# Fitting a nanobody to a sulfotransferase helix

A lone phenylalanine sits among the charged side chains of this largely helical site on a sulfotransferase family protein. What should a nanobody place against such a surface? Every structure and outcome here is computed, and none is measured.

Target: MLVFWTKKLVFLSVPKTGTTSIEEVLSPHADMVISHPPELKHAPLYRYNRFFRPMFERACKTDDMETMAVMREPVSWLASWYRYRRRDDLHGLPNSTADVTFEDFVQEYMKGEQKASFANVGSQARFLEPRKNGLKVDHLFRYEDQPKLLNFLETRLDLKIDLPRRNSSPDMPLSLSPDTRTKLLRKCADEFELYESLT

Starting nanobody: QVQLQESGGGLVQPGGSLRLSCAASGSISSINLMGWYRQAPGKQRELVAAIFRGGKAYYADSVKGRFTISRDNAKNTVYLQMNSLKPEDTAVYYCTAKVRGQDDDYWGQGTQVTVSS

Here is the predicted structure of the unmutated complex.
């Protein structure tokens, strides 16, 4: 979580949406940076609304803080988790995806509470859910719309932002069978709806 | 509780057209996804088309260009226009709805579509 107090902006860090690159560039300019523990670094909107927003209002007399977040296309977001969990330091551990296909990972992810730990990666829709009587996120961006995201940040923060470019070789393509894709659309309909609502 | 009622099924010749309708009733304030599945005898149920409240539509590859899904949010009704029908489209067609924030899907009882000469 990054807090830009003088600019009245809170950046909620959804995992696997370019959070690390954004944090590296923006952190020197933030008035508050929460880097630990993970539960606060990646505080969901409902946790911000429950604990941080009341603290700012009651202790700091500030009720005009706006929230922002970045979300990724749902299949691409799952692919990012899948690739991340294939790293060598997880090999042989329960969180590793090294021994499963992307298809198997997504099928396991859709099992809900019965899913294995390697597929227990959370949800962007739940991260961004305001809960009962909670405020919605004020500014939500597609990761895939970098010009719109950067223009907002540069304008709001009065900064020039140059995100680190990953000089990536093309990753091995990840695909889902038609059946898995249609099941995912149904099981994660709220997340697809939220993503498609961003223009 | 959401209840779904399909209509518009029937017998049609190959190359013909049908229009299916599905009206939702009950606690309908937050239906975010509506769609159609079909099941032929001895086969598993498969997605035909789905549409979000915002109008984004998804189609099975086998029906792209022949079928069009549309939605009337004021009436909580989904439509499936089926053109250029083939014998392979013969199935029971089920309407589905998903309510925002709920894990469970709602299903209609199905309507028979038969494509035969």
């Amino acid at each position: 979580m990054l807090v830009f107090w003088t600019k009245k902006l809170v950046f909620l860090s959804v995992p696997k949406t370019g959070t690390t690159s954004i944090e590296e560039v923006l952190s020197p300019h933030a008035d508050m940076v929460i880097s630990h523990p993970p539960e606060l670094k990646h505080a969901p909107l409902y946790r911000y609304n429950r604990f941080f927003r009341p603290m700012f209002e009651r202790a700091c007399k500030t009720d005009d803080m706006e929230t922002m977040a970045v979300m990724r296309e749902p299949v691409s977001w799952l692919a990012s988790w899948y690739r991340y969990r294939r790293r060598d330091d997880l090999h042989g551990l329960p969180n590793s995806t090294a021994d499963v296909t992307f298809e198997d990972f997504v099928q396991e992810y859709m099992k809900g509470e019965q899913k294995a730990s390697f597929a227990n990666v959370g949800s962007q829709a739940r991260f961004l859910e305001p809960r009962k009587n909670g405020l919605k996120v004020d500014h939500l961006f597609r990761y895939e719309d970098q010009p719109k995201l950067l223009n907002f940040l540069e304008t709001r923060l009065d900064l020039k932002i140059d995100l680190p470019r990953r000089n990536s070789s093309p990753d091995m393509p990840l695909s889902l069978s038609p059946d898995t894709r249609t099941k995912l659309l149904r099981k994660c309909a709220d997340e697809f709806e939220l993503y498609e609502s961003l223009t | 509780q959401v209840q779904l009622q399909e209509s518009g099924g029937g017998l049609v010749q190959p190359g013909g057209s049908l229009r299916l309708s599905c009206a939702a009733s009950g606690s309908i304030s937050s239906i975010n996804l509506m769609g159609w599945y079909r099941q032929a005898p001895g086969k598993q149920r498969e997605l035909v088309a789905a549409i979000f409240r915002g109008g984004k539509a998804y189609y099975a590859d086998s029906v792209k260009g022949r079928f069009t899904i549309s939605r009337d949010n004021a009436k909580n009704t989904v439509y499936l226009q089926m053109n250029s029908l083939k014998p392979e489209d013969t199935a029971v067609y089920y309407c589905t709805a998903k309510v925002r924030g709920q894990d469970d899907d709602y299903w209609g009882q199905g309507t028979q579509v038969t494509v035969s000469s």

Numbering is sequential along each chain, not by an antibody scheme. The binder ends at 117, so higher numbers, including that phenylalanine, F192, belong to the target. Each candidate is made from the best design so far, the parent, and compared with it.

## 1. R53→K and R100→L

What happens with lysine in CDR2 and leucine in CDR3?

Prediction: The candidate ranks far lower, with no reliable pose. R53 only grazes the target's E193, but R100 forms a salt bridge with it and lies against D190. Leucine cannot pair with an acid, a plausible cost, though neither mutation is tested alone.

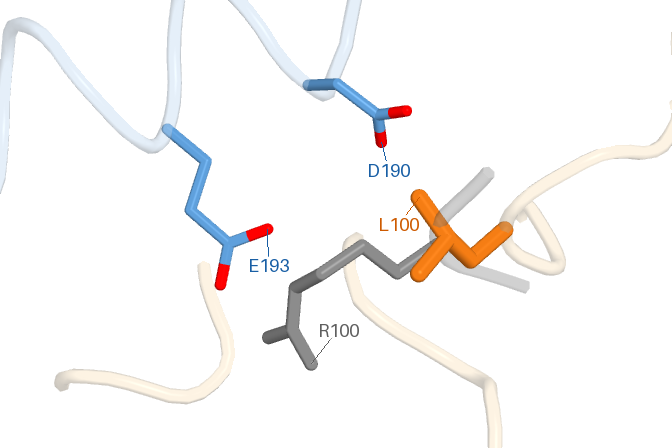
R100→L beside D190 and E193, with the old side chain gray, the new one orange and target residues blue. Throughout, dashed lines are the polar contacts of just the one model drawn; the text goes by what most predictions agree on, which may be fewer bonds.

## 2. N32→K and R100→N

Can a positive charge move from CDR3 to CDR1?

Prediction: This pair ranks far lower and finds no convincing pose. The parent's N32 hydrogen-bonds to D190 and E193, the same acids R100 meets. Their partners may need the right geometry as well as charge.

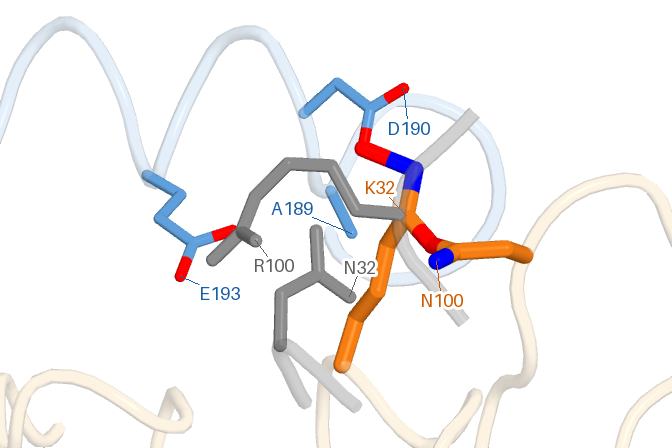
N32→K and R100→N near A189, D190 and E193.

## 3. F52→L, R53→L and Y58→T

How does CDR2 fare with smaller side chains?

Prediction: It ranks far lower, and its placement is uncertain. In the parent, F52 covers L185, A189, F192 and E193, Y58 rests on L185, and R53 brushes E193. Two rings and a charge go together, so the blame cannot be assigned.

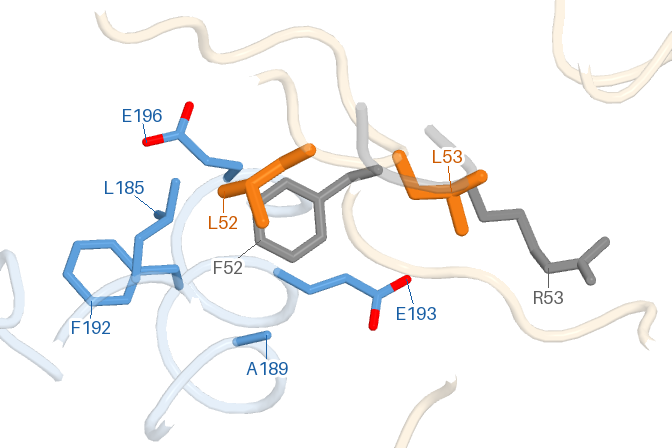
F52→L and R53→L with L185, A189, F192, E193 and E196.

## 4. D105→K

What does reversing a CDR3 charge do?

Prediction: The reversal ranks far lower, without a dependable pose. D105 forms a salt bridge with the target's R186, so lysine probably turns attraction into repulsion.

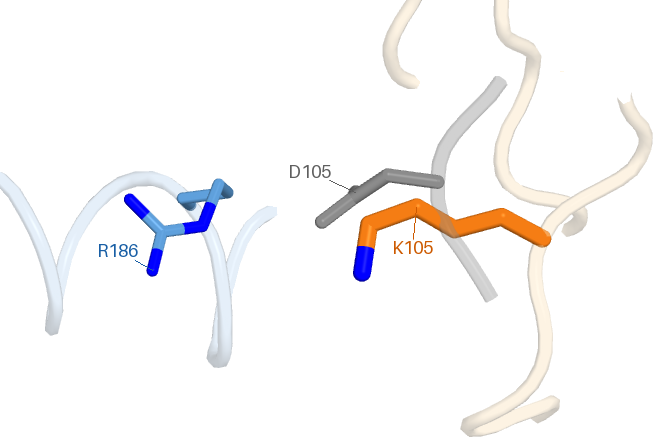
D105→K beside R186.

## 5. Y58→G and K98→V

What follows from trimming both CDR2 and CDR3?

Prediction: The trimmed candidate ranks far lower and cannot be placed with confidence. Y58 lies against L185, and K98 against A189. Glycine has no side chain and valine has little reach, so either contact could be lost.

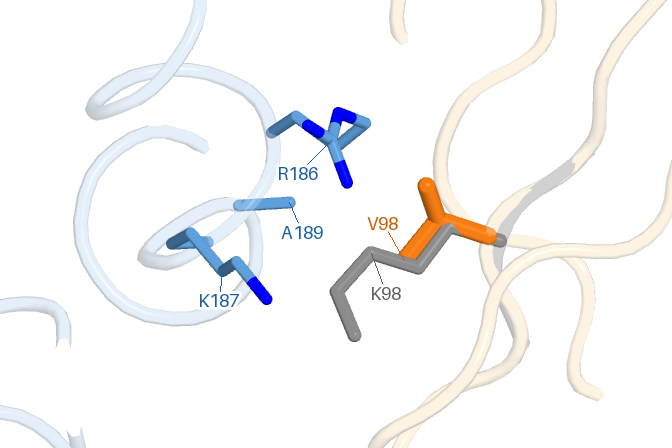
K98→V laid onto the parent's pose, near R186, K187 and A189.

## 6. A50→V and G101→R

What about larger residues in CDR2 and CDR3?

Prediction: This candidate ranks higher and becomes the parent. R101 keeps glycine's backbone hydrogen bond to D190 and adds a salt bridge to E129, in a target loop. V50, like alanine, hardly reaches L185. Elsewhere, D105 gains a salt bridge to K187, L33 meets R186 and K98 meets K187, while F52 leaves L185.

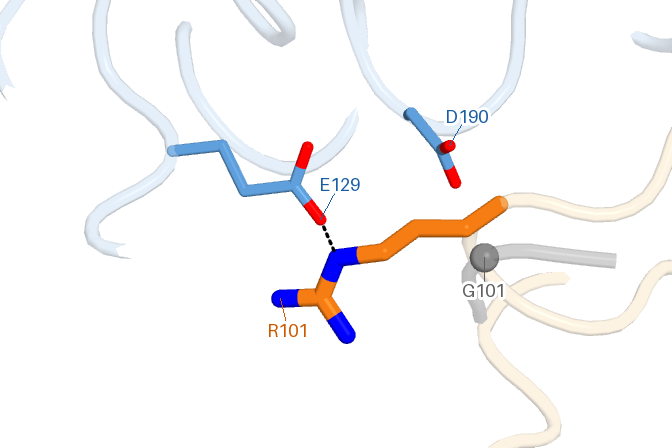
G101→R with E129 and D190.

## 7. R101→G

What if glycine returns while V50 stays?

Prediction: The reversion ranks lower, so R101 remains. The backbone bond to D190 survives, but the E129 contact disappears, and N32 trades its hydrogen bond to E193 for contact with A189. This isolates arginine's benefit, which probably comes from reaching the loop's acid.

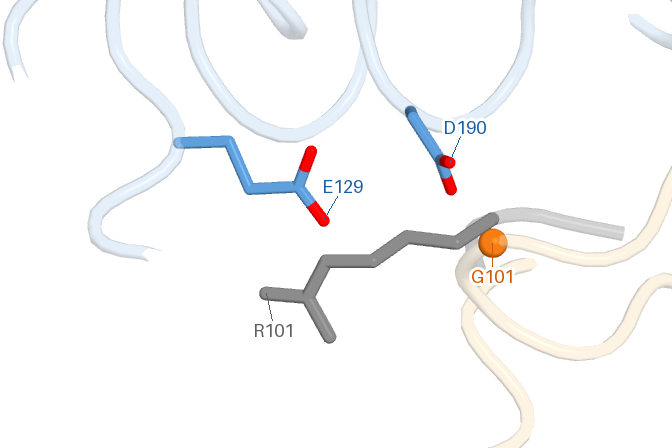
R101→G with E129 and D190.

## 8. R100→Y and D105→T

Can neutral residues replace two CDR3 charges?

Prediction: Together they rank far lower, leaving no trustworthy pose. The parent pairs R100 with E193, and D105 with R186 and K187. Hydroxyl groups can form hydrogen bonds but cannot reproduce these salt bridges, a likely reason for the drop.

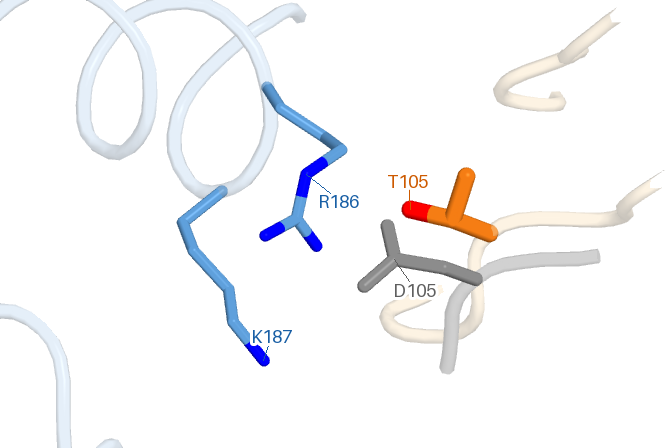
D105→T beside R186 and K187.

## 9. F52→L, G54→A and D105→E

Where do three conservative mutations lead?

Prediction: The trio ranks far higher and is the new parent. L52 gives up A189, holds F192 and E193, and reaches E196. Where glycine had no lasting contact, A54 touches E196 and hydrogen-bonds to E193 through its backbone, as R53 now does too. The longer E105 keeps both salt bridges and lies against K187 as well as R186.

L33 and V50 settle onto L185, while the N32 bond to E193 and the contacts of L33 with R186 and K98 with K187 lapse. CDR2 seems to fit the helix more closely, but no single mutation can claim the gain. F52→L, also present in candidate 3, is evidently acceptable in this company.

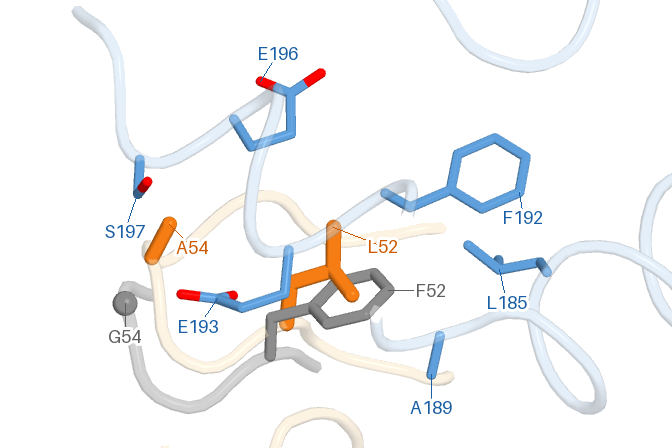
F52→L and G54→A with L185, A189, F192, E193, E196 and S197.

## 10. V50→A

What does restoring alanine in CDR2 do?

Prediction: Alanine ranks higher and is carried forward. It scarcely touches L185, which valine presses against, and framework Y37 stops packing against R186. These lost contacts do not explain the improvement.

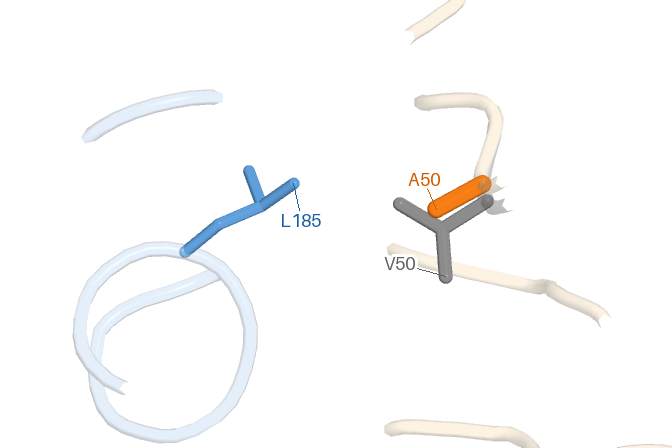
V50→A beside L185.

## 11. E105→Y

Can an aromatic ring stand in for this CDR3 acid?

Prediction: Tyrosine ranks lower. It still lies against R186, but both salt bridges vanish, along with Y37's hydrogen bond to R186 and N32's contact with A189. K98 gains a salt bridge to D190, apparently too little to compensate.

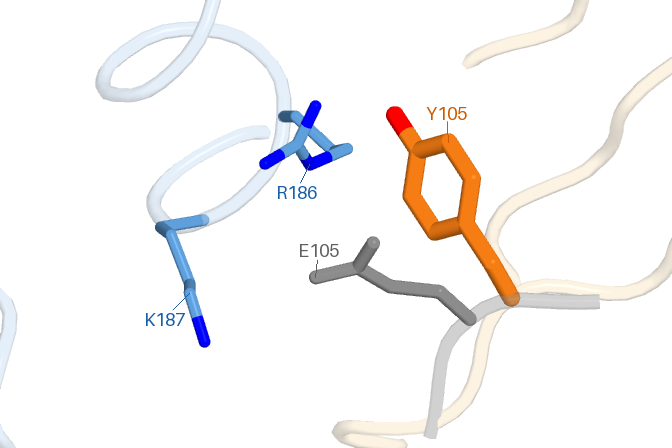
E105→Y beside R186 and K187.

## 12. Y58→L and E105→Y

What if a CDR2 leucine accompanies that tyrosine?

Prediction: The combination ranks far lower. L58 keeps L185 and adds T182, and R100 meets D190, but Y105 only skims R186. L33 loses L185, and K98 loses A189. The drop exceeds that of E105→Y alone, suggesting that tyrosine suits position 58 better, at least in this setting.

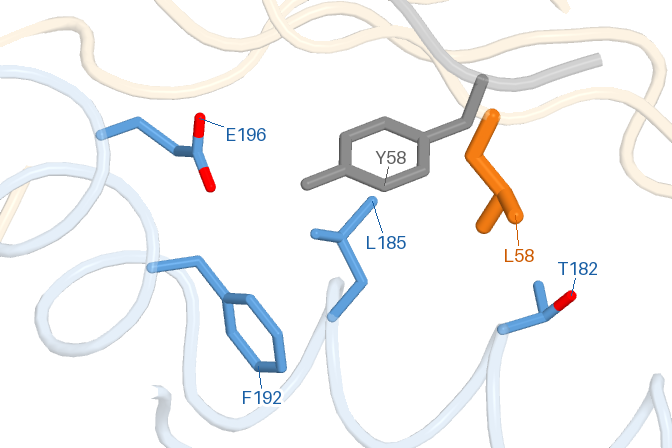
Y58→L with T182, L185, F192 and E196.

## 13. L33→M

Are leucine and methionine interchangeable in CDR1?

Prediction: Methionine ranks far lower. It touches the same L185, R186 and A189, yet N32 loses A189 and K56 loses its salt bridge to E196. Leucine's branched shape may seat the neighboring loops better, though the contacts hardly account for so large a fall.

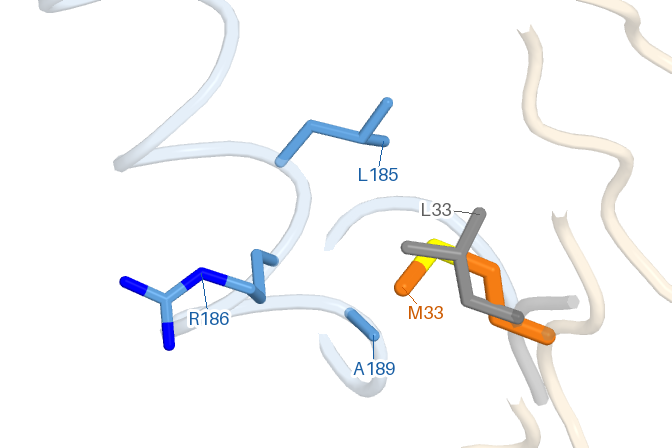
L33→M against L185, R186 and A189.

## 14. L52→K

How does a positive charge fare at this CDR2 position?

Prediction: Lysine ranks far lower, with no credible pose. L52 lies against F192, E193 and E196. The two acids might seem to invite lysine, but both leucine and phenylalanine dock here, suggesting a need for nonpolar bulk against F192.

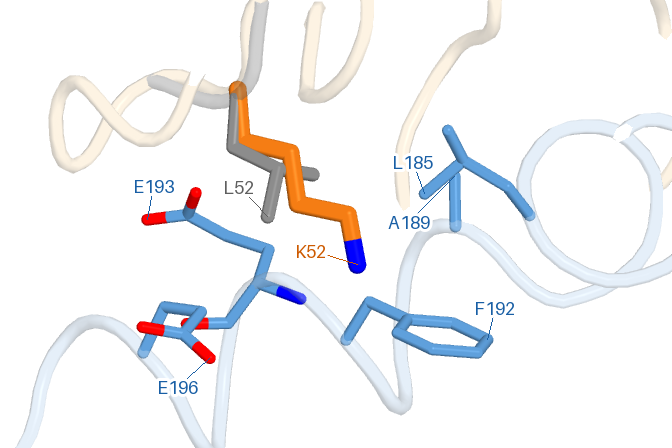
L52→K laid onto the parent's pose, near L185, A189, F192, E193 and E196.

## 15. L33→S

What about a small polar residue in CDR1?

Prediction: With serine, the design ranks far lower and its pose is unresolved. Serine is probably too short and polar to cover L185, R186 and A189 as leucine does. Taken with methionine, this suggests that both size and shape matter.

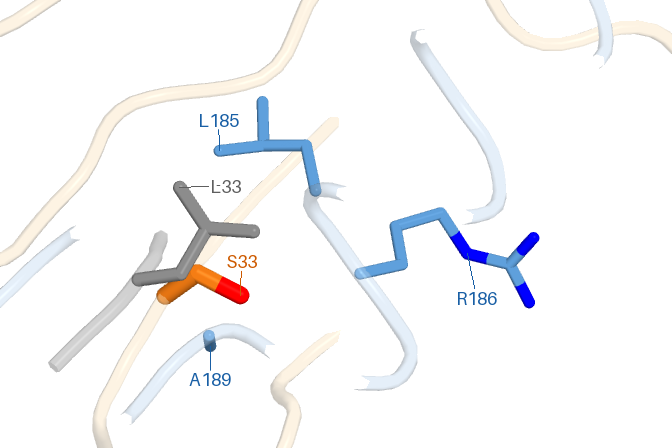
L33→S near L185, R186 and A189.

## 16. R53→H, K98→D and E105→G

What comes of altering three charges across CDR2 and CDR3?

Prediction: The result ranks far lower, and no firm pose emerges. The parent's R53 forms a salt bridge with E193, K98 rests on A189, and E105 pairs with R186 and K187. Any of these interactions could be the costly loss.

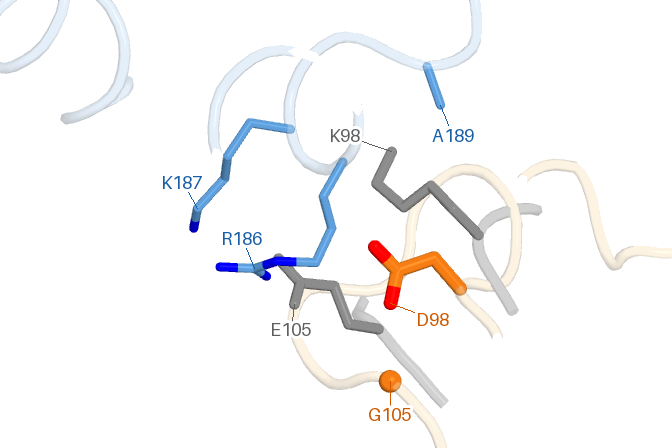
K98→D and E105→G near R186, K187 and A189.

## 17. K98→D

What does this CDR3 charge reversal do alone?

Prediction: By itself it ranks far lower, again without a secure pose. Aspartate lacks the long chain that lysine lays against A189, and it may be repelled by nearby D190.

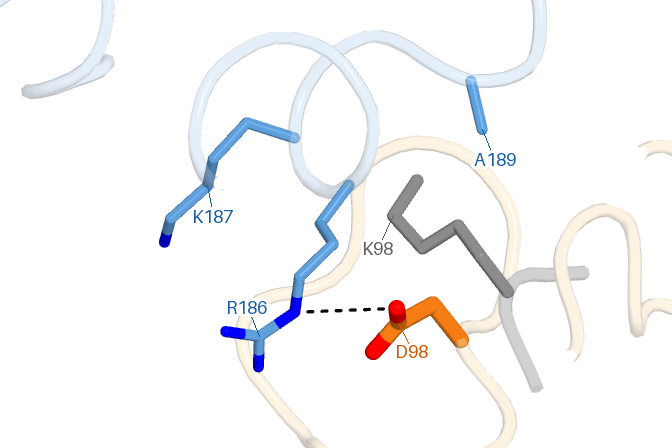
K98→D near R186, K187 and A189.

## What this target wants

The best design is candidate 10, which carries F52→L, G54→A, G101→R and D105→E. It ranks far higher than the start, and its predicted interface is confident.

Final nanobody: QVQLQESGGGLVQPGGSLRLSCAASGSISSINLMGWYRQAPGKQRELVAAILRAGKAYYADSVKGRFTISRDNAKNTVYLQMNSLKPEDTAVYYCTAKVRRQDDEYWGQGTQVTVSS

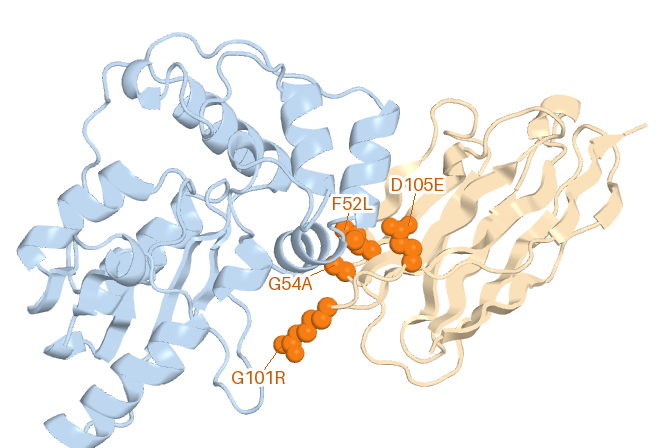
The final complex, with the target pale blue, the binder pale orange and side chains that differ from the start as orange spheres.

The predictions favor a nonpolar center: binder L33 across L185, R186 and A189, L52 against F192, Y58 on L185, and K98's long chain on A189. Framework L47 adds contact with T182, and position 50 does better as alanine than as valine.

Around that center, they favor complementary charges. An acid at binder position 105 pairs with R186 and K187, R101 reaches E129, and R53 and K56 pair with E193 and E196. Hydrogen bonds complete the fit, from N32 and the R101 backbone to D190, from the R53 and A54 backbones to E193, and from Y37 to R186.

They disfavor methionine or serine at 33, lysine at 52, aspartate at 98, and losing either the arginine at 101 or the acid at 105. Replacing R100 or Y58 also calls for caution: every such candidate ranks far lower, although each carries other mutations too.